The target was a bacterial regulatory protein of the TetR family.

Target sequence: MPNLETSSKKLHIIRTAIGLFTTYGFHTAGVDLITKECDVPKATLYNYFRSKEGLIEMCIAFQKSLLKEEVLAIIYSSHYRTPTDKIKEIVVLHVNLNSLYHLLLKAFFEIKGTYPQAYRMAIEYRKWLIRELFDLIFSLETRALKLDADMVLNLIDGLMFGFLSTNSLSKRDEVLERFFMPVR

Starting binder sequence: DEELLEYVIETGKEAVRGAREAEKTDPKRAAVYFEAIYFKLESYAYAAGMSEEELRELMREVMKA

Computed backbone of the complex, before any changes:
């Protein structure tokens, strides 16, 4: 059986493609640009991924997996002692420089019609995160609604829109305090 | 661009419907939901370079939910 413990070349292509898709968008970053930036032949890319669509799916899967691991690390961490602290750290994880979430956010609106399988993978992350956020909020308030978790995700998206346009995080802490009850 | 706008409108309408349902029993909680919705739309509008009039039109469209 082939050992696909991410060969350095396959992983190099994935990481490079993630950077290009995040910067230029899924449509603009073509195979020619990607292979040039990776310094690999087109044949090598097609051997690993079969198509641009297959590469996009792998990029989405890779980022989703890493981001889920980071969220779970926060949830199960003994370092973050309260559910409120965990929620705040999840927001910080999504809204920062080099956020793993940036590619997924771009996918939500760029690829629904053109790469529907990759789109579904990105949307499944959103659904998963809503469930995890609800569980945290419910542990603080037994009257929690799914809508409360949806609103946290709305705040994350809004903060990302602001951060990506200004490269400033100054609003993040203010927003967290306004929309979450301060711990007393 | 156009895809992002569609995404923002659809997710905004979904949130407004939820906030209006919550408003029937918990107006203070619903007010917080509406503030979050407004923040997202304002942030998007700023990032998209929208005029104040375009933001108001976006708000009206989302509030049609």
């Amino acid at each position: 059986m082939p050992n696909l413990e991410t060969s350095s070349k396959k992983l190099h292509i994935i990481r490079t493609a993630i950077g290009l898709f995040t910067t230029y968008g899924f449509h603009t970053a073509g195979v020619d640009l990607i292979t040039k930036e990776c310094d690999v032949p087109k044949a090598t890319l097609y051997n690993y991924f079969r198509s641009k669509e297959g590469l996009i799916e792998m990029c989405i899967a890779f980022q989703k997996s890493l981001l889920k691991e980071e969220v779970l690390a926060i949830i199960y961490s003994s370092h973050y002692r309260t559910p409120t602290d965990k929620i705040k750290e999840i927001v910080v994880l999504h809204v920062n420089l080099n956020s793993l979430y940036h590619l997924l956010l771009k996918a939500f609106f760029e690829i629904k019609g053109t790469y529907p399988q990759a789109y579904r993978m990105a949307i499944e992350y959103r659904k998963w995160l809503i469930r995890e956020l609800f569980d945290l909020i419910f542990s603080l308030e037994t009257r929690a609604l799914k809508l409360d978790a949806d609103m946290v995700l709305n705040l994350i998206d809004g903060l990302m829109f602001g951060f990506l346009s200004t490269n400033s995080l100054s609003k993040r802490d203010e927003v967290l305090e306004r929309f979450f009850m301060p711990v007393r | 661009d156009e895809e992002l706008l569609e995404y923002v409108i659809e997710t905004g309408k979904e949130a407004v419907r939820g906030a209006r349902e919550a408003e029937k029993t918990d107006p203070k909680r619903a007010a917080v939901y509406f503030e979050a919705i407004y923040f997202k739309l304002e942030s998007y509008a700023y990032a998209a370079g929208m005029s104040e009039e375009e933001l108001r039109e976006l708000m009206r469209e989302v509030m049609k939910a």

Nothing here was measured: the structures and the effects on binding are all computed predictions.

The first variant changed tyrosine 44 to alanine in the binder's second helix, where the ring had rested against target Phe161. Where this substitution was made, predicted affinity climbed. Ala44 still touched Phe161, and binder Ile37 and Phe39 picked up target Met151 and Leu155, respectively, although binder Tyr7 lost its hydrogen bond to target Arg126 and binder Val8 left Phe161. The smaller side chain probably let the helix settle closer. This variant became the parent sequence, the basis for further substitutions.

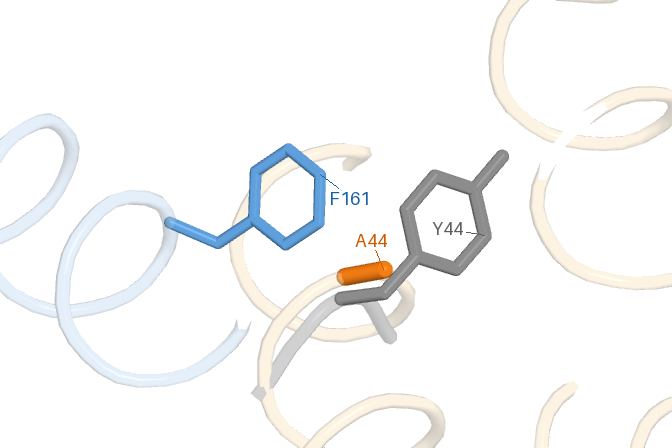
Tyrosine 44 to alanine beside target Phe161, with the old side chain in gray, the new one in orange and the target in blue. Here and below, any dashes link polar atoms that lie close in one sampled model; the discussion ignores those that don't recur across predictions.

In the first helix, tyrosine 7 to tryptophan replaced a ring that lay against target Phe108 and Phe109. Modelled against the target, this variant showed a gain in affinity. Trp7 kept both contacts and also reached target Leu105 and Phe161, suggesting that the broader indole covered this hydrophobic patch more completely. It joined the parent sequence.

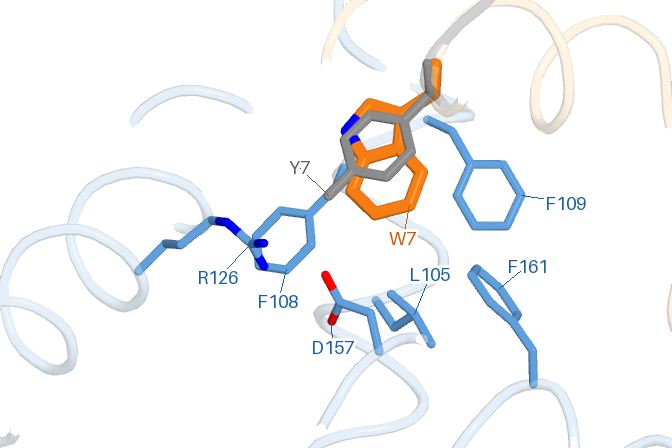
Tyrosine 7 to tryptophan among target Leu105, Phe108, Phe109 and Phe161.

Alanine 15 to asparagine altered a first-helix residue that only grazed target Met151 and Asn154. In silico, the substitution raised affinity for the target. Asn15 packed against Met151 and hydrogen-bonded to Asn154, so the amide apparently supplied both the reach and the polar group that a methyl lacked. It too was carried forward.

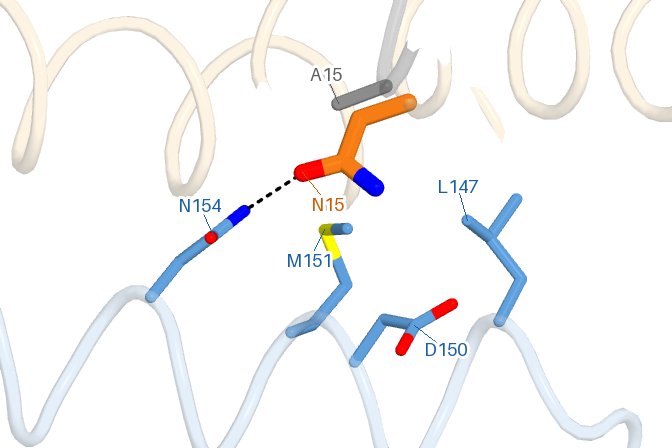
Alanine 15 to asparagine near target Met151 and Asn154.

The next variant combined alanine 19 to methionine, arginine 29 to tyrosine and tyrosine 46 to proline. Ala19, in the first helix, had brushed target Leu147. In the second, Tyr46 had touched target Ser165, while Arg29 had leaned on target Leu145, hydrogen-bonded to the backbone of target Arg143 and formed a salt bridge with target Asp148. With these substitutions, the binder was predicted to hold the target far less firmly, and the parent sequence was kept. No reliable binding arrangement emerged. A proline within a helix and the loss of the arginine's polar bonds were both plausible causes, but no single substitution could be blamed.

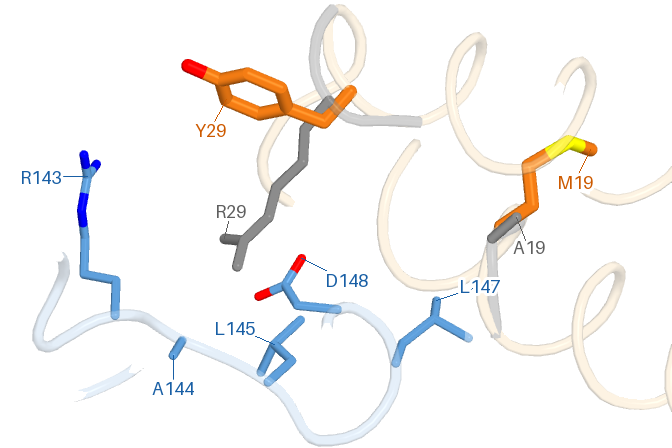
Arginine 29 to tyrosine and alanine 19 to methionine, overlaid on the parent's pose near target Arg143, Leu145, Leu147 and Asp148.

Tyrosine 46 to alanine removed the ring lying against target Ser165. This substitution within the binding region had a neutral influence on predicted binding and was not retained. Ala46 made no consistent contact with the target, implying that the ring had contributed little.

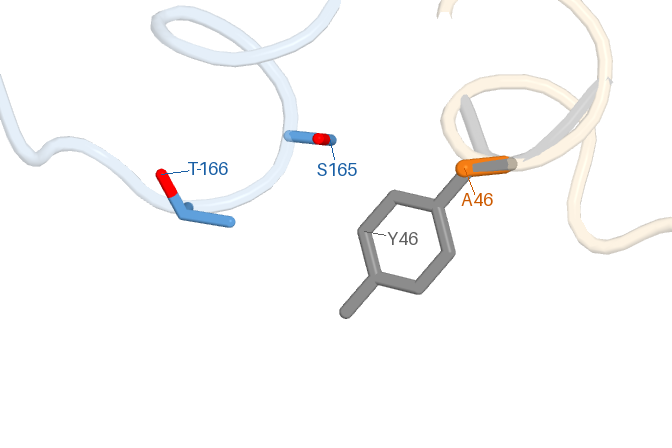
Tyrosine 46 to alanine beside target Ser165 and Thr166.

Glycine 18 to valine added a side chain where the first helix skimmed target Leu147. Where valine was introduced, computed affinity fell sharply, so the parent sequence kept glycine. Val18 did pack against Leu147, and the contacts alone did not explain the loss. A side chain branched so near the backbone may have fitted poorly at this point in the helix.

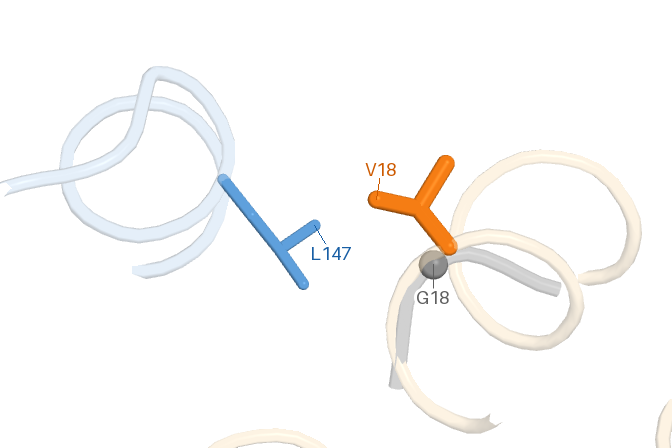
Glycine 18 to valine next to target Leu147.

Valine 32 to asparagine changed a second-helix residue that had no persistent partner on the target. Assessed against the target, the variant showed no appreciable change in predicted affinity and was set aside. Asn32 found no partner either, consistent with a peripheral position that tolerated a polar group.

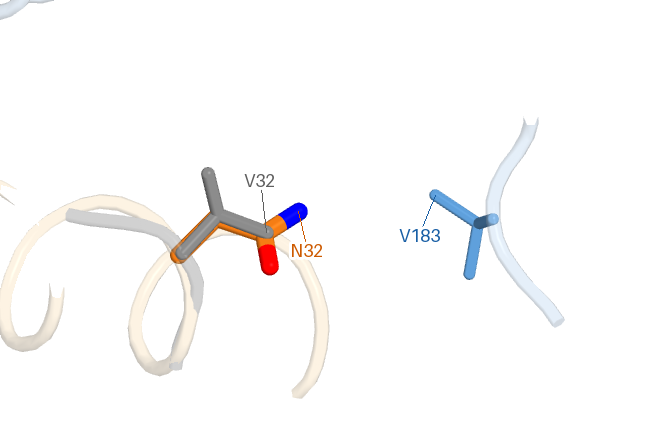
Valine 32 to asparagine, shown with target Val183.

Tryptophan 7 to serine replaced the indole that spanned target Leu105, Phe108, Phe109 and Phe161. In silico, this greatly lowered affinity. Ser7 made only glancing contact with Phe108, and binder Glu3 lost a hydrogen bond to target His27, although binder Ser43 gained contact with Phe161. A small polar residue presumably left the hydrophobic patch uncovered. Trp7 stayed.

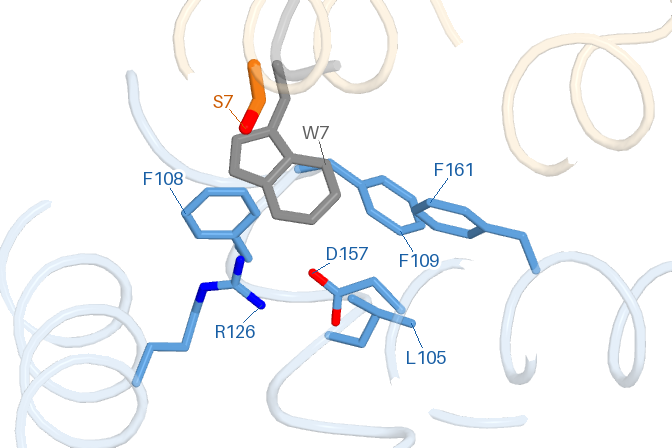
Tryptophan 7 to serine among target Leu105, Phe108, Phe109 and Phe161.

Tyrosine 46 to phenylalanine took just the hydroxyl from the ring beside target Ser165. With it gone, the modelled binder held the target about as firmly. Phe46 touched target Ser165 and Thr166, and binder Val32 met target Phe179, but these additions evidently counted for little. The parent sequence was unchanged.

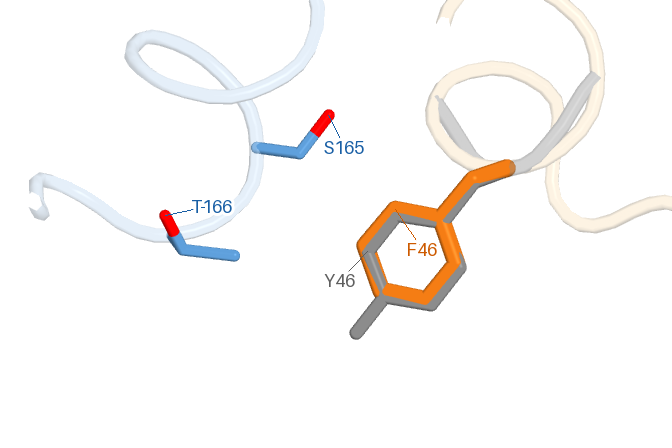
Tyrosine 46 to phenylalanine beside target Ser165 and Thr166.

Leucine 4 to lysine, arginine 29 to lysine and lysine 40 to histidine were made together. Leu4, early in the first helix, had packed against target Phe109 and Phe161, and Arg29 had engaged target Arg143, Leu145 and Asp148. Lys40, in the second helix, had lain along target Asn154 and formed a salt bridge with target Asp157, close to the like charge of target Arg126. These substitutions within the binding region strongly disfavored predicted binding and were dropped. The binder could not be placed with confidence. Putting a charge against aromatic rings while disturbing the salt bridges could account for that, though the individual effects were not separable.

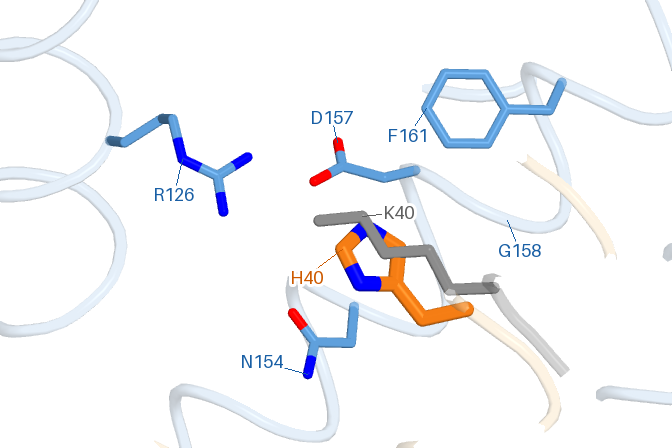
Lysine 40 to histidine near target Arg126, Asn154, Asp157 and Phe161.

Glycine 18 to glutamate returned to the position that lightly touched target Leu147. Where glutamate was placed, predicted affinity was essentially preserved, and the parent sequence stood. Glu18 packed against Leu147 but approached the like charge of target Asp150, perhaps with offsetting effects. Since this longer residue was tolerated, valine's difficulty was more likely its branching near the backbone than its size.

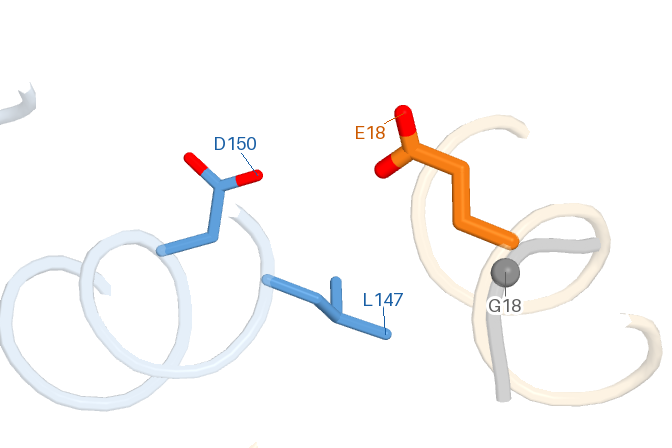
Glycine 18 to glutamate near target Leu147 and Asp150.

Phenylalanine 39 to asparagine removed a second-helix ring nestled among target Leu155, Gly158, Leu159 and Val175. Modelled against the target, the variant showed a loss in affinity and was discarded. Asn39 maintained none of those contacts, probably being too short and too polar for that nonpolar surface.

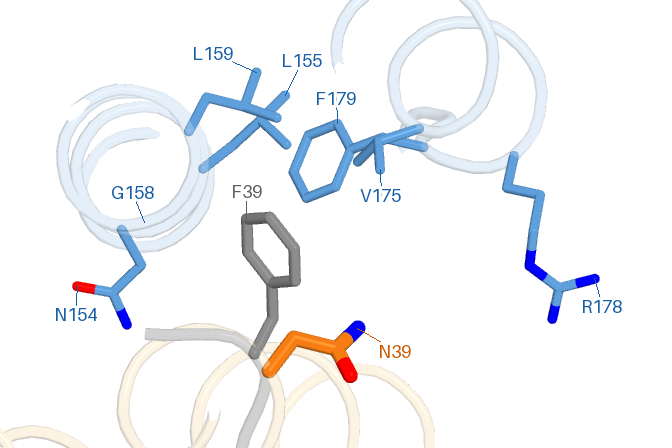
Phenylalanine 39 to asparagine among target Leu155, Gly158, Leu159 and Val175.

Tyrosine 33 to histidine changed a second-helix residue that lay against target Leu147, Asp148 and Met151 and hydrogen-bonded to Asp148. In silico, the substitution lowered affinity, so Tyr33 was retained. His33 kept the same partners and the hydrogen bond, leaving no direct explanation. However, binder Asn15 and Ile37 both lost contact with Met151 while binder Val32 gained target Phe179, hinting that the smaller ring shifted the surrounding packing.

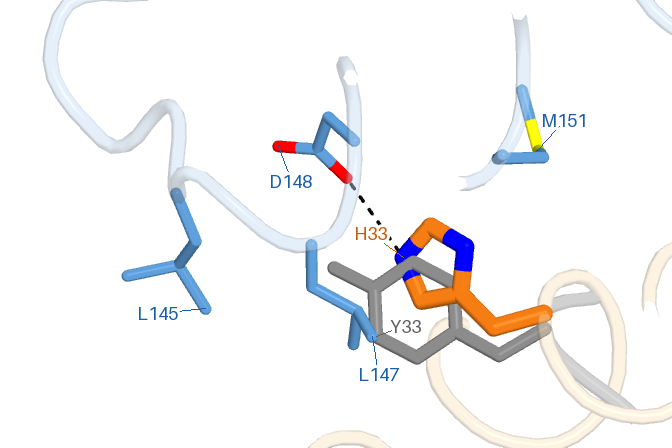
Tyrosine 33 to histidine beside target Leu147, Asp148 and Met151.

Another variant joined valine 32 to leucine, alanine 44 to glutamate and tyrosine 46 to methionine. Val32 had lacked a stable contact, Ala44 had touched target Phe161, and Tyr46 had touched target Ser165. With this combination, the binder was predicted to hold the target much less firmly, and none of it was kept. Leu32 grazed target Phe179, and Glu44 and Met46 kept their predecessors' partners. Elsewhere, binder Trp7 lost target Leu105, and binder Lys40 moved away from target Arg126 and lost its salt bridge to target Asp157. Because positions 32 and 46 had tolerated other substitutions, a carboxylate against Phe161 was the likeliest cause, but it was not tested alone.

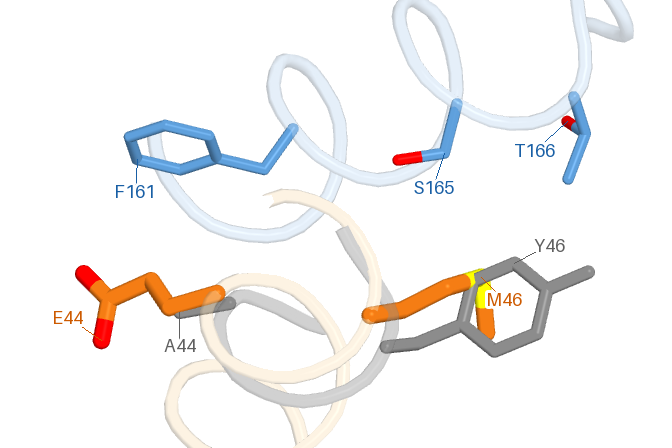
Alanine 44 to glutamate and tyrosine 46 to methionine near target Phe161, Ser165 and Thr166.

Lysine 40 to tyrosine replaced the residue that paired with target Asp157, touched target Asn154 and sat near target Arg126. This substitution within the binding region disfavored computed binding and was not adopted. Tyr40 packed against target Asn154, Asp157 and Phe161 but could not form the salt bridge. Among other shifts, binder Trp7 exchanged target Leu105 and Phe161 for Arg126, and binder Glu3 lost its bond to target His27. The lost charge pair and the disturbed tryptophan apparently outweighed any relief of repulsion from Arg126.

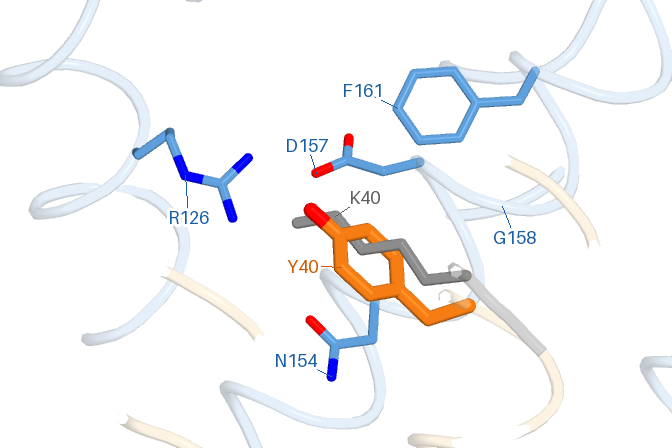
Lysine 40 to tyrosine near target Arg126, Asn154, Asp157 and Phe161.

Alanine 22 to valine, serine 43 to glycine and tyrosine 46 to glutamate came as a set. Ala22, in the first helix, had made no lasting target contact. In the second, Ser43 had rested on target Gly158 and hydrogen-bonded to its backbone, and Tyr46 had met target Ser165. Where these substitutions were made, predicted affinity climbed, and the variant became the parent sequence. The new residues made only light contacts: Val22 with target Leu145 and Leu147, Gly43 with target Gly158, Phe161 and Gly162, and Glu46 with target Gly162 and Ser165. Meanwhile, binder Phe39 reached target Lys171, and the backbone of binder Ala47 hydrogen-bonded to Ser165. The second helix may have seated more closely, though the gain could not be assigned to any one substitution.

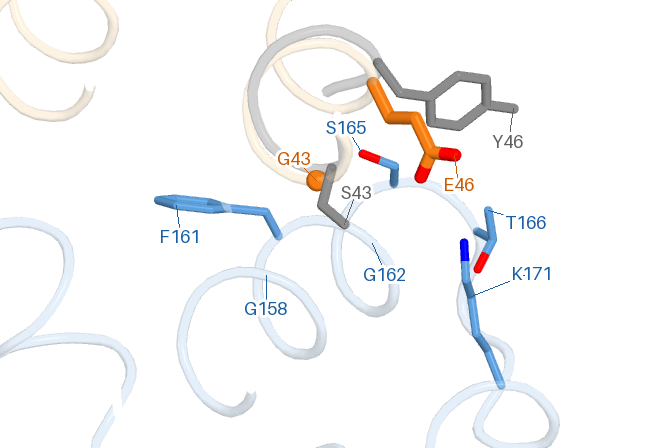
Serine 43 to glycine and tyrosine 46 to glutamate along target Gly158, Phe161, Gly162 and Ser165.

Alanine 19 to arginine lengthened a side chain that just reached target Leu147. Evaluated against the target, the variant showed a large loss in predicted affinity and was rejected. Arg19 still only brushed Leu147, while binder Ala36 gained target Leu155 and binder Ala47 lost its backbone bond to target Ser165. These changes hardly explained so large an effect, although a long, charged residue here might have tilted the binder.

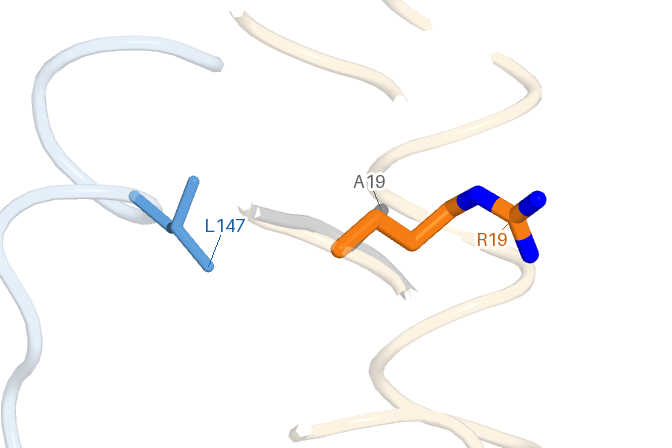
Alanine 19 to arginine next to target Leu147.

Isoleucine 37 to threonine altered a second-helix residue packed against target Met151. In silico, the substitution lowered affinity, and Ile37 remained. Thr37 merely grazed target Asn154, and binder Asn15 also lost contact with Met151. The shorter, more polar side chain probably loosened the packing around that methionine.

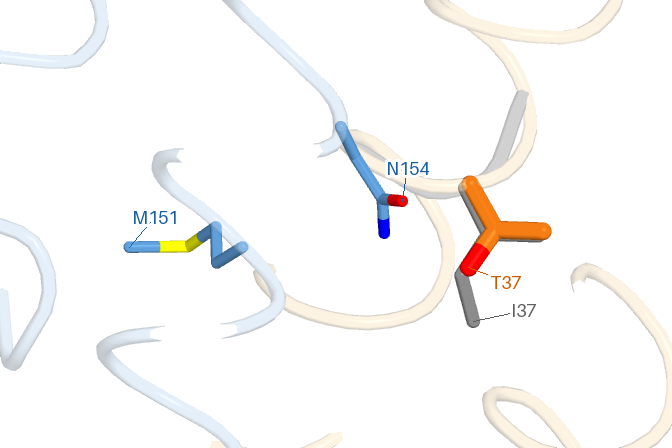
Isoleucine 37 to threonine near target Met151 and Asn154.

The best design overall carried tyrosine 7 to tryptophan, alanine 15 to asparagine, alanine 22 to valine, serine 43 to glycine, tyrosine 44 to alanine and tyrosine 46 to glutamate. It was predicted to bind far better than the starting design, with a confidently modelled interface.

Final binder sequence: DEELLEWVIETGKENVRGAREVEKTDPKRAAVYFEAIYFKLEGAAEAAGMSEEELRELMREVMKA

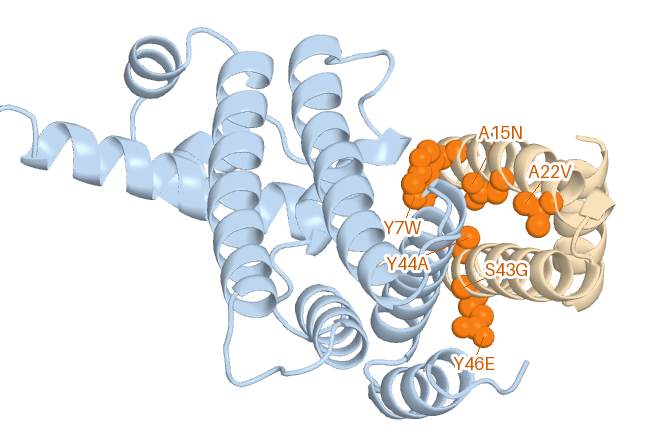
The final complex, with the target in pale blue, the binder in pale orange and side chains that differ from the start as orange spheres.

Taken together, the predictions favored a binder with large aromatic residues on the target's hydrophobic surfaces: Trp7 across target Leu105, Phe108, Phe109 and Phe161, with binder Leu4 alongside, and Phe39 against target Leu155, Gly158, Leu159 and Val175. Around target Met151, they favored the binder's Tyr33 ring, its nonpolar Ile37 and its Asn15 amide, which also bonded to target Asn154. Positive residues met the target's aspartates, binder Lys40 pairing with Asp157 and binder Arg29 with Asp148, although Arg29, like Leu4, was never changed alone.

Opposite target Phe161, the predictions preferred a small residue, alanine, at binder position 44. The binder's Val22, Gly43 and Glu46 were favored as a group, and its positions 32 and 46 were indifferent to the single substitutions tried. The models argued against small polar residues at binder positions 7, 37 and 39, histidine at 33, tyrosine at 40, valine at 18 and arginine at 19. Less certainly, since they appeared only in combinations, they also argued against lysine at 4, glutamate at 44 and proline at 46.